Client: The target is a membrane dipeptidase from the Terrabacteria group: MEARPRADGVGPDRTTGGRGVLVVNPGEARYDHARAEDARAFHRSTPVVDGHADSILGVLAVERTLVARSDRGHLDFPRARDGGLSATIQAAWPAPATYSTALVRVTVQVEAIRDEIDRSEGRAVLARCAADIDDAFVHGRLAVLIDVEGAEALHGDLAVFRSLYRAGVRVFQPVWNHRNAAADGVEEEDRGGGLSAFGRALVAEANRLGVAIDLSHIVARGFDEAIDLSAHPVLFTHGNCRALFDHRRNLRDDQIRRLAERGGVFGISYVATFMGEGEVTVSHVADRVDHAVQVAGPHHVGLGSDWDGTDLLPRGLESAELLPNLTAELMARGYGREDLQAILGGNYLRAFRQIYGA

The starting design is a 78-residue minibinder: SKKKEMIDVMDDLSNVDKYVIQIRFRVEVEQNEEELEDLKEQLKKNLDEAKRLKKILVENQKYVKGIPGYDKLLKKYD

Here is the predicted structure of the unmutated complex.
Amino acid sequence: MEARPRADGVGPDRTTGGRGVLVVNPGEARYDHARAEDARAFHRSTPVVDGHADSILGVLAVERTLVARSDRGHLDFPRARDGGLSATIQAAWPAPATYSTALVRVTVQVEAIRDEIDRSEGRAVLARCAADIDDAFVHGRLAVLIDVEGAEALHGDLAVFRSLYRAGVRVFQPVWNHRNAAADGVEEEDRGGGLSAFGRALVAEANRLGVAIDLSHIVARGFDEAIDLSAHPVLFTHGNCRALFDHRRNLRDDQIRRLAERGGVFGISYVATFMGEGEVTVSHVADRVDHAVQVAGPHHVGLGSDWDGTDLLPRGLESAELLPNLTAELMARGYGREDLQAILGGNYLRAFRQIYGA
Amino acid sequence: SKKKEMIDVMDDLSNVDKYVIQIRFRVEVEQNEEELEDLKEQLKKNLDEAKRLKKILVENQKYVKGIPGYDKLLKKYD
């Protein structure tokens, strides 16, 4: 049960989320302080996982660190903990202008992430498997999984992939927006093809080593082929629902179903332009969670903020300490404890246990 | 549609911010003179592209004004 609109500026309003039980307008675009405290308490009771953020960019810009709380950027280790995160997947991403030295760019970022973890003196820890996330949760620490965003970093050689794995990389996106040696990114749109021979070998090697494959940014044909080929669940850590807004980064309902049928996790991103609304708020993100749950059920939906990867963020979710606002909205829509546990982190952890073997 | 086109422009401008960050970092640490010159040219190109994309957004603001981040993006490239 939840209050209707205007909680912070008075009055309630109603948004249906596909569960159908509720008459409360929690405040579409509203923050209920009592429900927010319930959300914070809930985050302390279960692991909470964010599927994708680009926070090392702020360190590269020499504007902030991750170990210290900052007024800049969207996620640092203190704000992540204030928002109740147990794990964050942090991307090392080579900008297109740097593709000729992509491995150097990615390696610098991987090491910078590890340096921030080391400087945290145990408040953040590098995670290599699901058990590391469980341990971090139990001890009140932030687990950091390292992602590499784009096979450009491999320069066509799986020996490089194995080296990145040894350096701590546990999530790998075959593409960003551009075509590369492995697959086509969303800039190819409808004309994009499937996996190359190298891309197929990369999927097999990720399965062999225990690296999570993240299909965010891939075109539909590569999406289908990777899901069919992978022996393990795959992820789509940051996108939205194409049925609600036709954006090249968003998944069609049949893609969401296919991902779920293979045990995957669809991470709902907070990028405002993926949702196409005039004003985008926490309520609109919750609408996308509702839709994904209607399509795939609650056991294949997660979250993927894209904090620090964009400035185009909804009101109420601009930075990591605000995450309870989304949980509070979902509570107000009638999500039960088990479904919230799954969406907030349990689904990622389930997939990670299968992928990593631990 | 024109709104969808302008959303793509907003996405492109947001990506240019990330490009600029990595290029500026390279410029600050690059010791090879020829590479440094190329990086400075790429930086200028991306800053010019940001200004071009901003101009397009301002001229078409009715389609995207109010989307979170619009005002912040426009202020970055004044």

Where do they meet?

Consultant: Every structure and binding effect I describe is computed, not measured. The binder's first helix runs from the target's Phe245, His247 and Thr273, past Trp176 and Trp93, to Leu60 and Arg105. A binder loop rests against the target's Gly278, and the third helix reaches its Asp311 and Leu312.

Client: The binder's Asp11, in the first helix, hydrogen-bonds to the target's His247 and Thr273. How does asparagine in place of Asp11 alter recognition?

Consultant: Predicted recognition worsens sharply, and the starting design remains the incumbent. No reliable bound arrangement emerges, so there are no new contacts to describe. Asparagine is about the same size, which suggests that a side chain this small depends on its charge here.

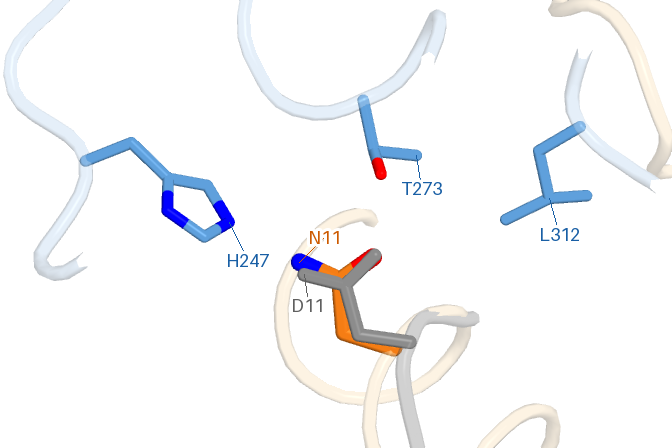
Asparagine (orange) in place of Asp11 (gray), overlaid on the earlier design's pose, with target residues His247, Thr273 and Leu312 in blue. Here and below, any dashes link polar atoms that lie close in one sampled model; some don't hold up in repeat predictions, and the text doesn't count them.

Client: Does binding survive tyrosine in place of Asp11, with those same hydrogen bonds at stake?

Consultant: Yes, and it is predicted to improve, so this candidate becomes the incumbent. Tyr11 lies against the target's His247, Arg248, Arg249 and Phe274, and the binder's Asp8 gains a salt bridge to Arg248. The ring's broad contact probably outweighs the lost hydrogen bonds.

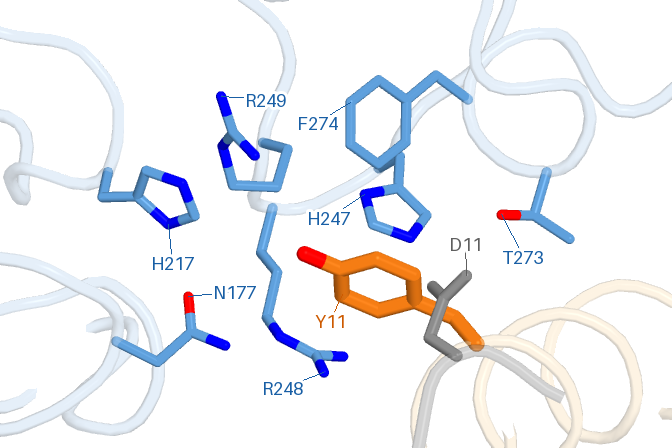
Tyrosine in place of Asp11, with target residues including His247, Arg248, Arg249 and Phe274.

Client: Gln42, in the binder's second helix, touches the target's Ala97. Would tyrosine in place of Gln42 count as affinity-maturing?

Consultant: No, it erodes predicted affinity severely, and Gln42 stays. Tyrosine still touches Ala97, and the small shifts elsewhere don't explain so large a loss. The ring may be too bulky for this spot.

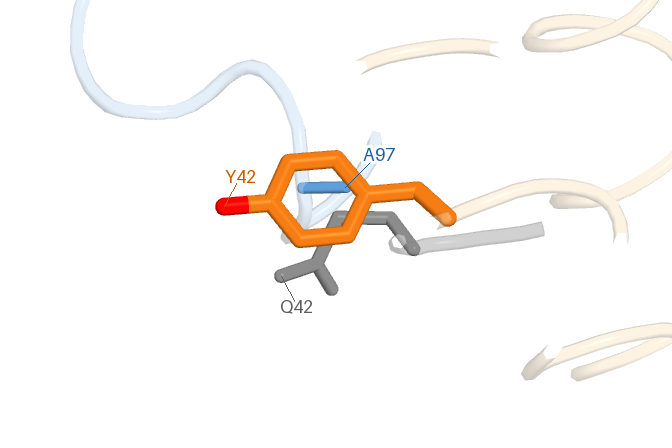
Tyrosine in place of Gln42, beside the target's Ala97.

Client: The incumbent's Tyr11 contacts the target's His247, Arg248, Arg249 and Phe274. Explain what isoleucine in place of Tyr11 does to binding.

Consultant: It greatly impairs modelled binding, leaving no dependable placement on the target, so Tyr11 is kept. Hydrophobicity alone seems insufficient: a short, branched side chain probably cannot span the surface that a flat ring covers.

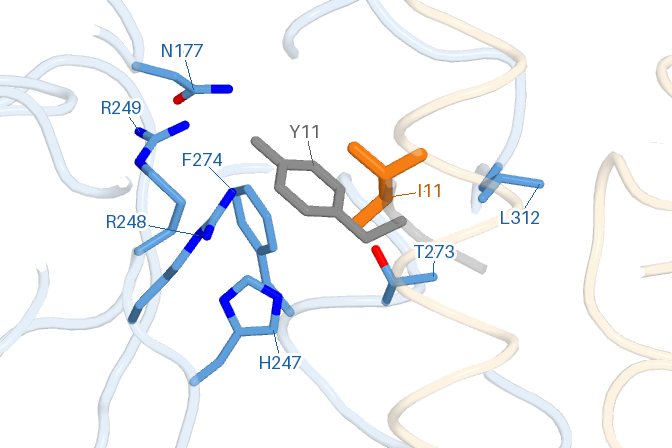
Isoleucine in place of Tyr11, with target residues including His247, Arg248, Arg249 and Phe274.

Client: Next door, the binder's Met10 rests on the target's Thr273. How does leucine in place of Met10 alter recognition?

Consultant: Computed recognition improves greatly, making this the incumbent. Leu10 touches both Thr273 and Leu312 of the target, while the binder's Tyr11 and Ser14 gain hydrogen bonds to the target's Asn177 and Thr310, respectively. Leucine is less flexible than methionine and may seat the helix more snugly.

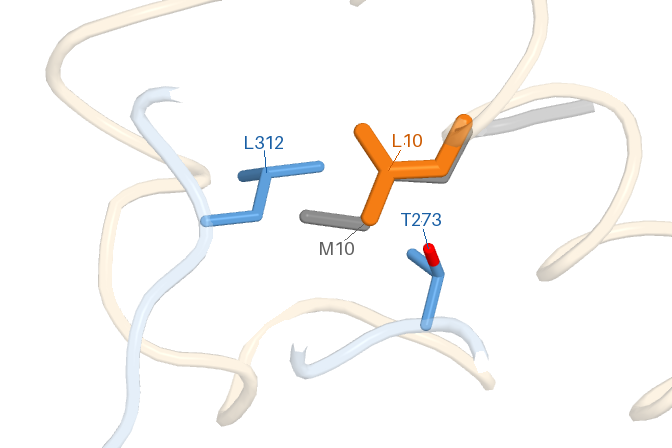
Leucine in place of Met10, with the target's Thr273 and Leu312.

Client: Further along that helix, Tyr19 touches the target's Trp93, Pro96 and Trp176, and Arg26 lies against the target's Arg105. Does binding survive leucine in place of Tyr19 together with tryptophan in place of Arg26?

Consultant: Yes, and it is expected to improve, so both substitutions join the incumbent. Leu19 keeps only the Pro96 contact, while Trp26 covers the target's Arg105 and Val108. Replacing repulsion between positive charges with a ring that can lie against arginine plausibly helps, but neither substitution can be credited alone.

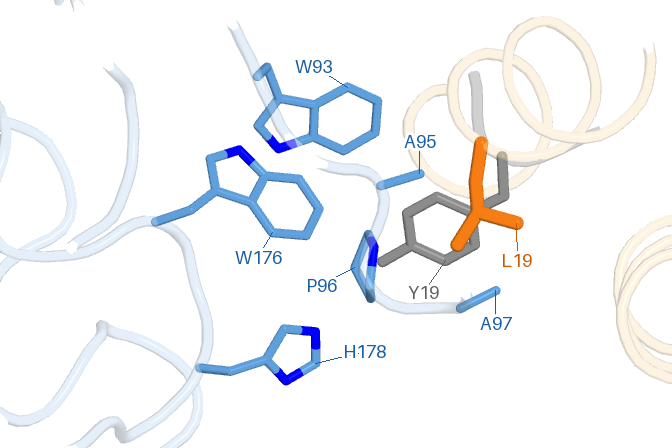
Leucine in place of Tyr19, with target residues including Trp93, Pro96 and Trp176.

Client: The binder's Gln42 touches the target's Ala97, and its loop residue Pro68 meets the target's Glu279, Val280 and Arg315. Would phenylalanine in place of Gln42, plus glutamate in place of Pro68, mature affinity?

Consultant: No, predicted affinity falls steeply, and the incumbent stands. This candidate has no trustworthy docked structure. A ring at position 42 echoes the earlier tyrosine, while glutamate might loosen the loop or repel nearby target carboxylates. Their effects cannot be separated.

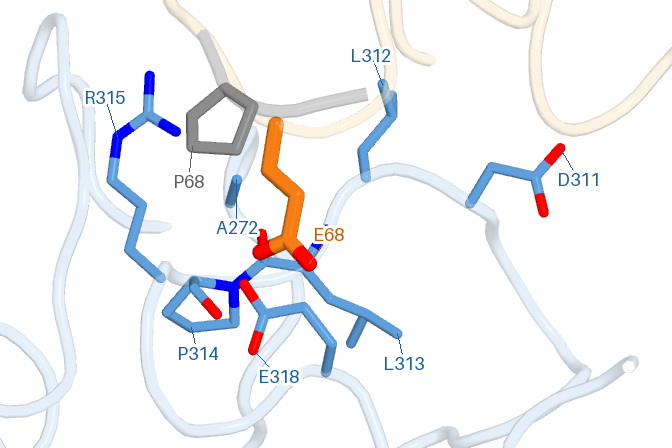
Glutamate in place of Pro68, overlaid on the earlier design's pose, with target residues including Ala272, Leu313, Pro314 and Arg315.

Client: In that binder loop, Ile67 touches the target's Gly278 and shares a backbone hydrogen bond with it. What does valine in place of Ile67 do to binding?

Consultant: It leaves modelled binding about unchanged, and Ile67 stays. Valine still touches Gly278, although the hydrogen bond drops out. A similar branched side chain apparently serves about as well.

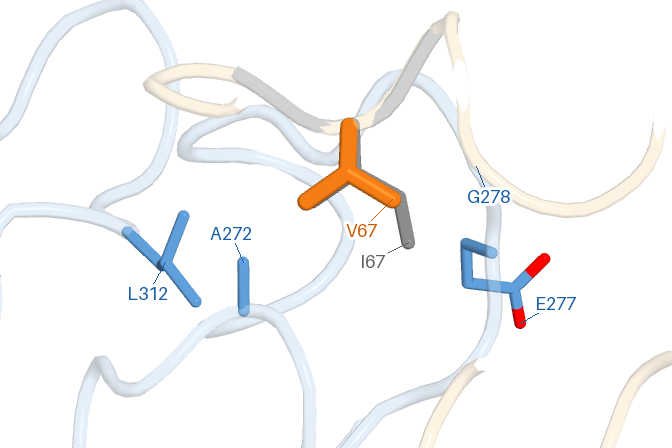
Valine in place of Ile67, with the target's Ala272, Glu277, Gly278 and Leu312.

Client: Back at the binder's contact with the target's Ala97, how does serine in place of Gln42 alter recognition?

Consultant: Predicted recognition is essentially unchanged, so the incumbent keeps glutamine. Serine only grazes Ala97. That contact probably contributes little, and the position seems to tolerate shrinking better than added bulk.

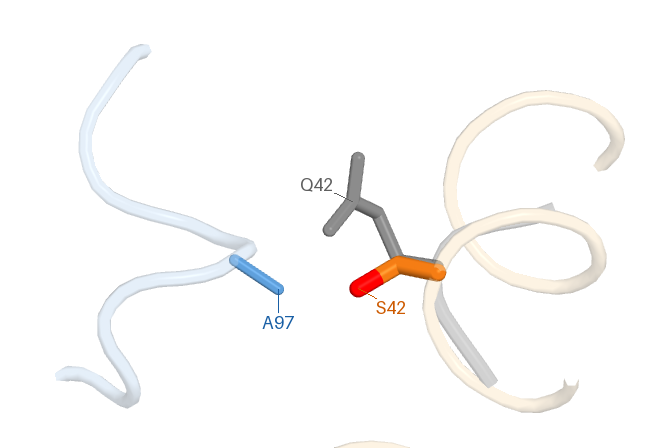
Serine in place of Gln42, with the target's Ala97.

Client: In the first helix, Lys3 hydrogen-bonds to the backbone of the target's Gly276, and Phe25 leans on the target's Leu60. Does binding survive glutamine in place of Lys3 with tyrosine in place of Phe25?

Consultant: Yes, it is predicted to remain about as strong, and neither is carried forward. Gln3 scarcely reaches Gly276, while Tyr25 preserves the Leu60 contact. The hydrogen bond may be dispensable and either ring adequate, though opposing effects could cancel.

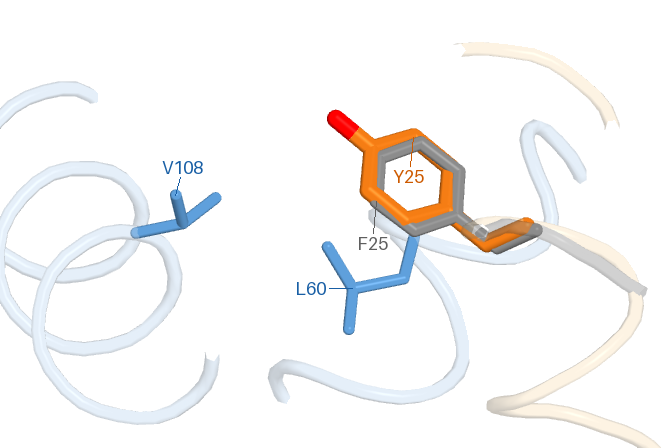
Tyrosine in place of Phe25, with the target's Leu60 and Val108.

Client: Midway along that helix, Ser14 hydrogen-bonds to the target's Thr310. Would asparagine in place of Ser14 be affinity-maturing?

Consultant: No, computed affinity stays flat, and Ser14 remains. Asparagine hydrogen-bonds to the target's backbone at Gly309 and Asp311 and touches Thr310 and Leu312. Meanwhile, the binder's Lys18 switches its salt bridge from the target's Asp54 to Asp311. This looks like an exchange of interactions with little net gain.

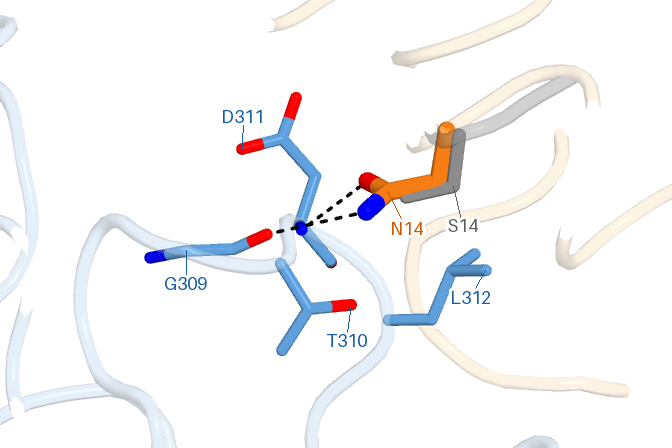
Asparagine in place of Ser14, with the target's Gly309, Thr310, Asp311 and Leu312.

Client: In the incumbent, Lys18 pairs with the target's Asp54 and touches Leu57, Trp93 and Gly309. Explain what serine in place of Lys18 does.

Consultant: It leaves expected binding much the same, so Lys18 is retained. Serine still touches Trp93 and hydrogen-bonds to the Gly309 backbone. That bond may compensate, or the salt bridge may barely repay the cost of stripping water from its charges.

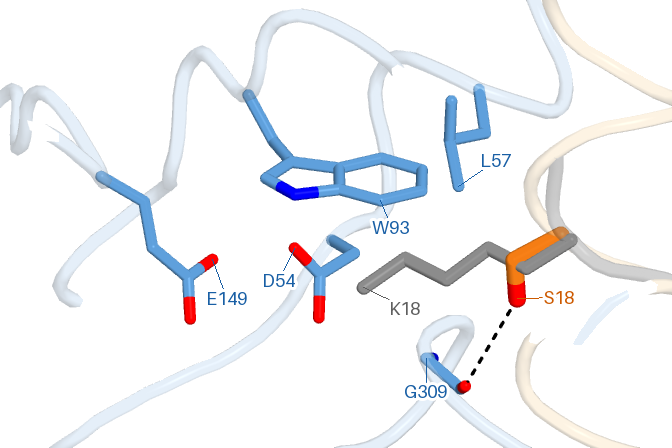
Serine in place of Lys18, with target residues including Asp54, Leu57, Trp93 and Gly309.

Client: Glu35, in the binder's second helix, just brushes the target's Thr101 and Arg105. How does tyrosine in place of Glu35 alter recognition?

Consultant: Modelled recognition hardly changes, and the incumbent holds. Tyrosine settles against Thr101, but this contact is probably too peripheral to matter much.

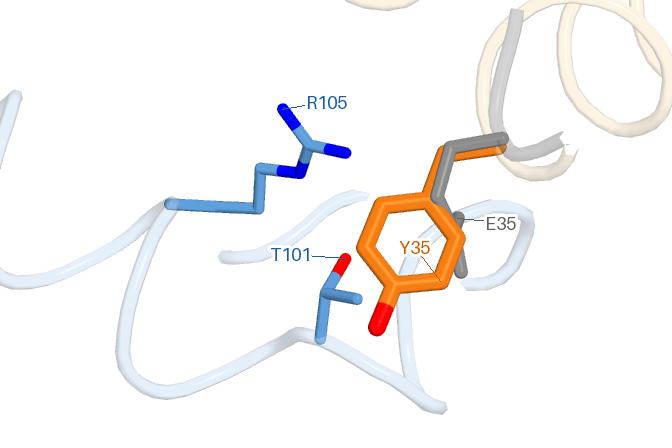
Tyrosine in place of Glu35, with the target's Thr101 and Arg105.

Client: The binder's Trp26 lies against the target's Arg105 and Val108. Does binding survive aspartate in place of Trp26 intact?

Consultant: No, it is predicted to weaken, so Trp26 stays. Aspartate forms a salt bridge with Arg105 but gives up the ring's packing, and the binder's Gln22 loses its hydrogen bonds to the target's backbone at Trp93 and Ala95. Covering this patch seems to matter more than matching its charge.

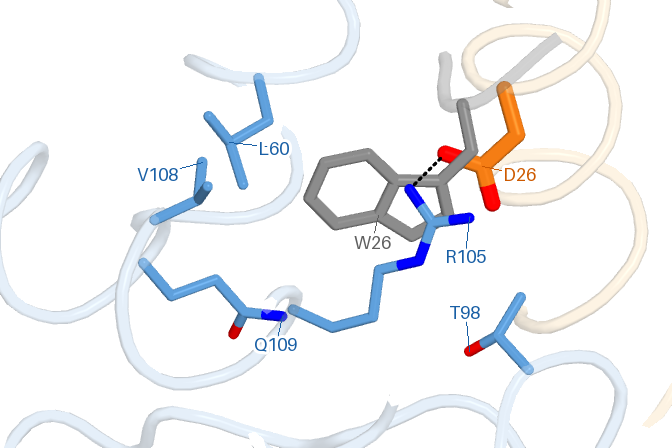
Aspartate in place of Trp26, with target residues including Arg105 and Val108.

Client: Which candidate is best overall?

Consultant: The one with leucine in place of Met10, tyrosine in place of Asp11, leucine in place of Tyr19 and tryptophan in place of Arg26. It is predicted to bind far better than the start, with a confidently modelled interface.

Its sequence is: SKKKEMIDVLYDLSNVDKLVIQIRFWVEVEQNEEELEDLKEQLKKNLDEAKRLKKILVENQKYVKGIPGYDKLLKKYD

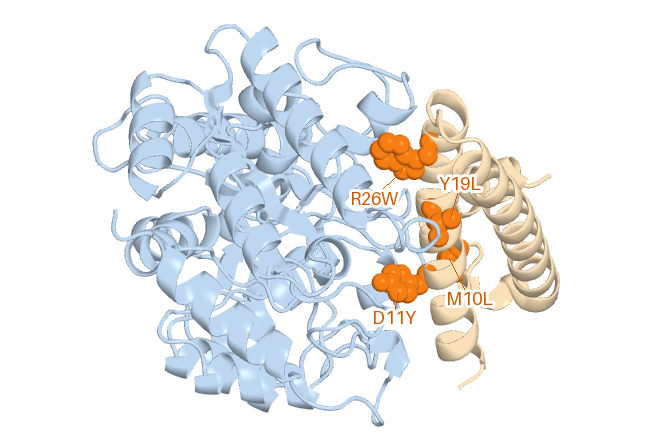
The whole final complex, with the target pale blue, the binder pale orange and side chains that differ from the start as orange spheres.

Client: What does this target want from a binder?

Consultant: The predictions favor an interface carried mainly by the binder's first helix. They favor leucine at position 10 against the target's Thr273 and Leu312, and tyrosine at 11 against its His247, Arg248, Arg249 and Phe274. They also favor tryptophan at 26 over the target's Arg105 and Val108, alongside leucine at 19, whose separate contribution is unknown. In support, the binder's Gln22 hydrogen-bonds to the target's backbone, and its Asp8 and Asp12 pair with the target's Arg248.

Binder positions 3, 14, 18, 25, 35 and 67 accept the alternatives discussed without a predicted gain. The predictions argue against asparagine or isoleucine at 11, aspartate at 26, tyrosine at 42, and phenylalanine at 42 combined with glutamate at 68. On the whole, they favor well-fitted packing at the key positions over simply adding polar contacts.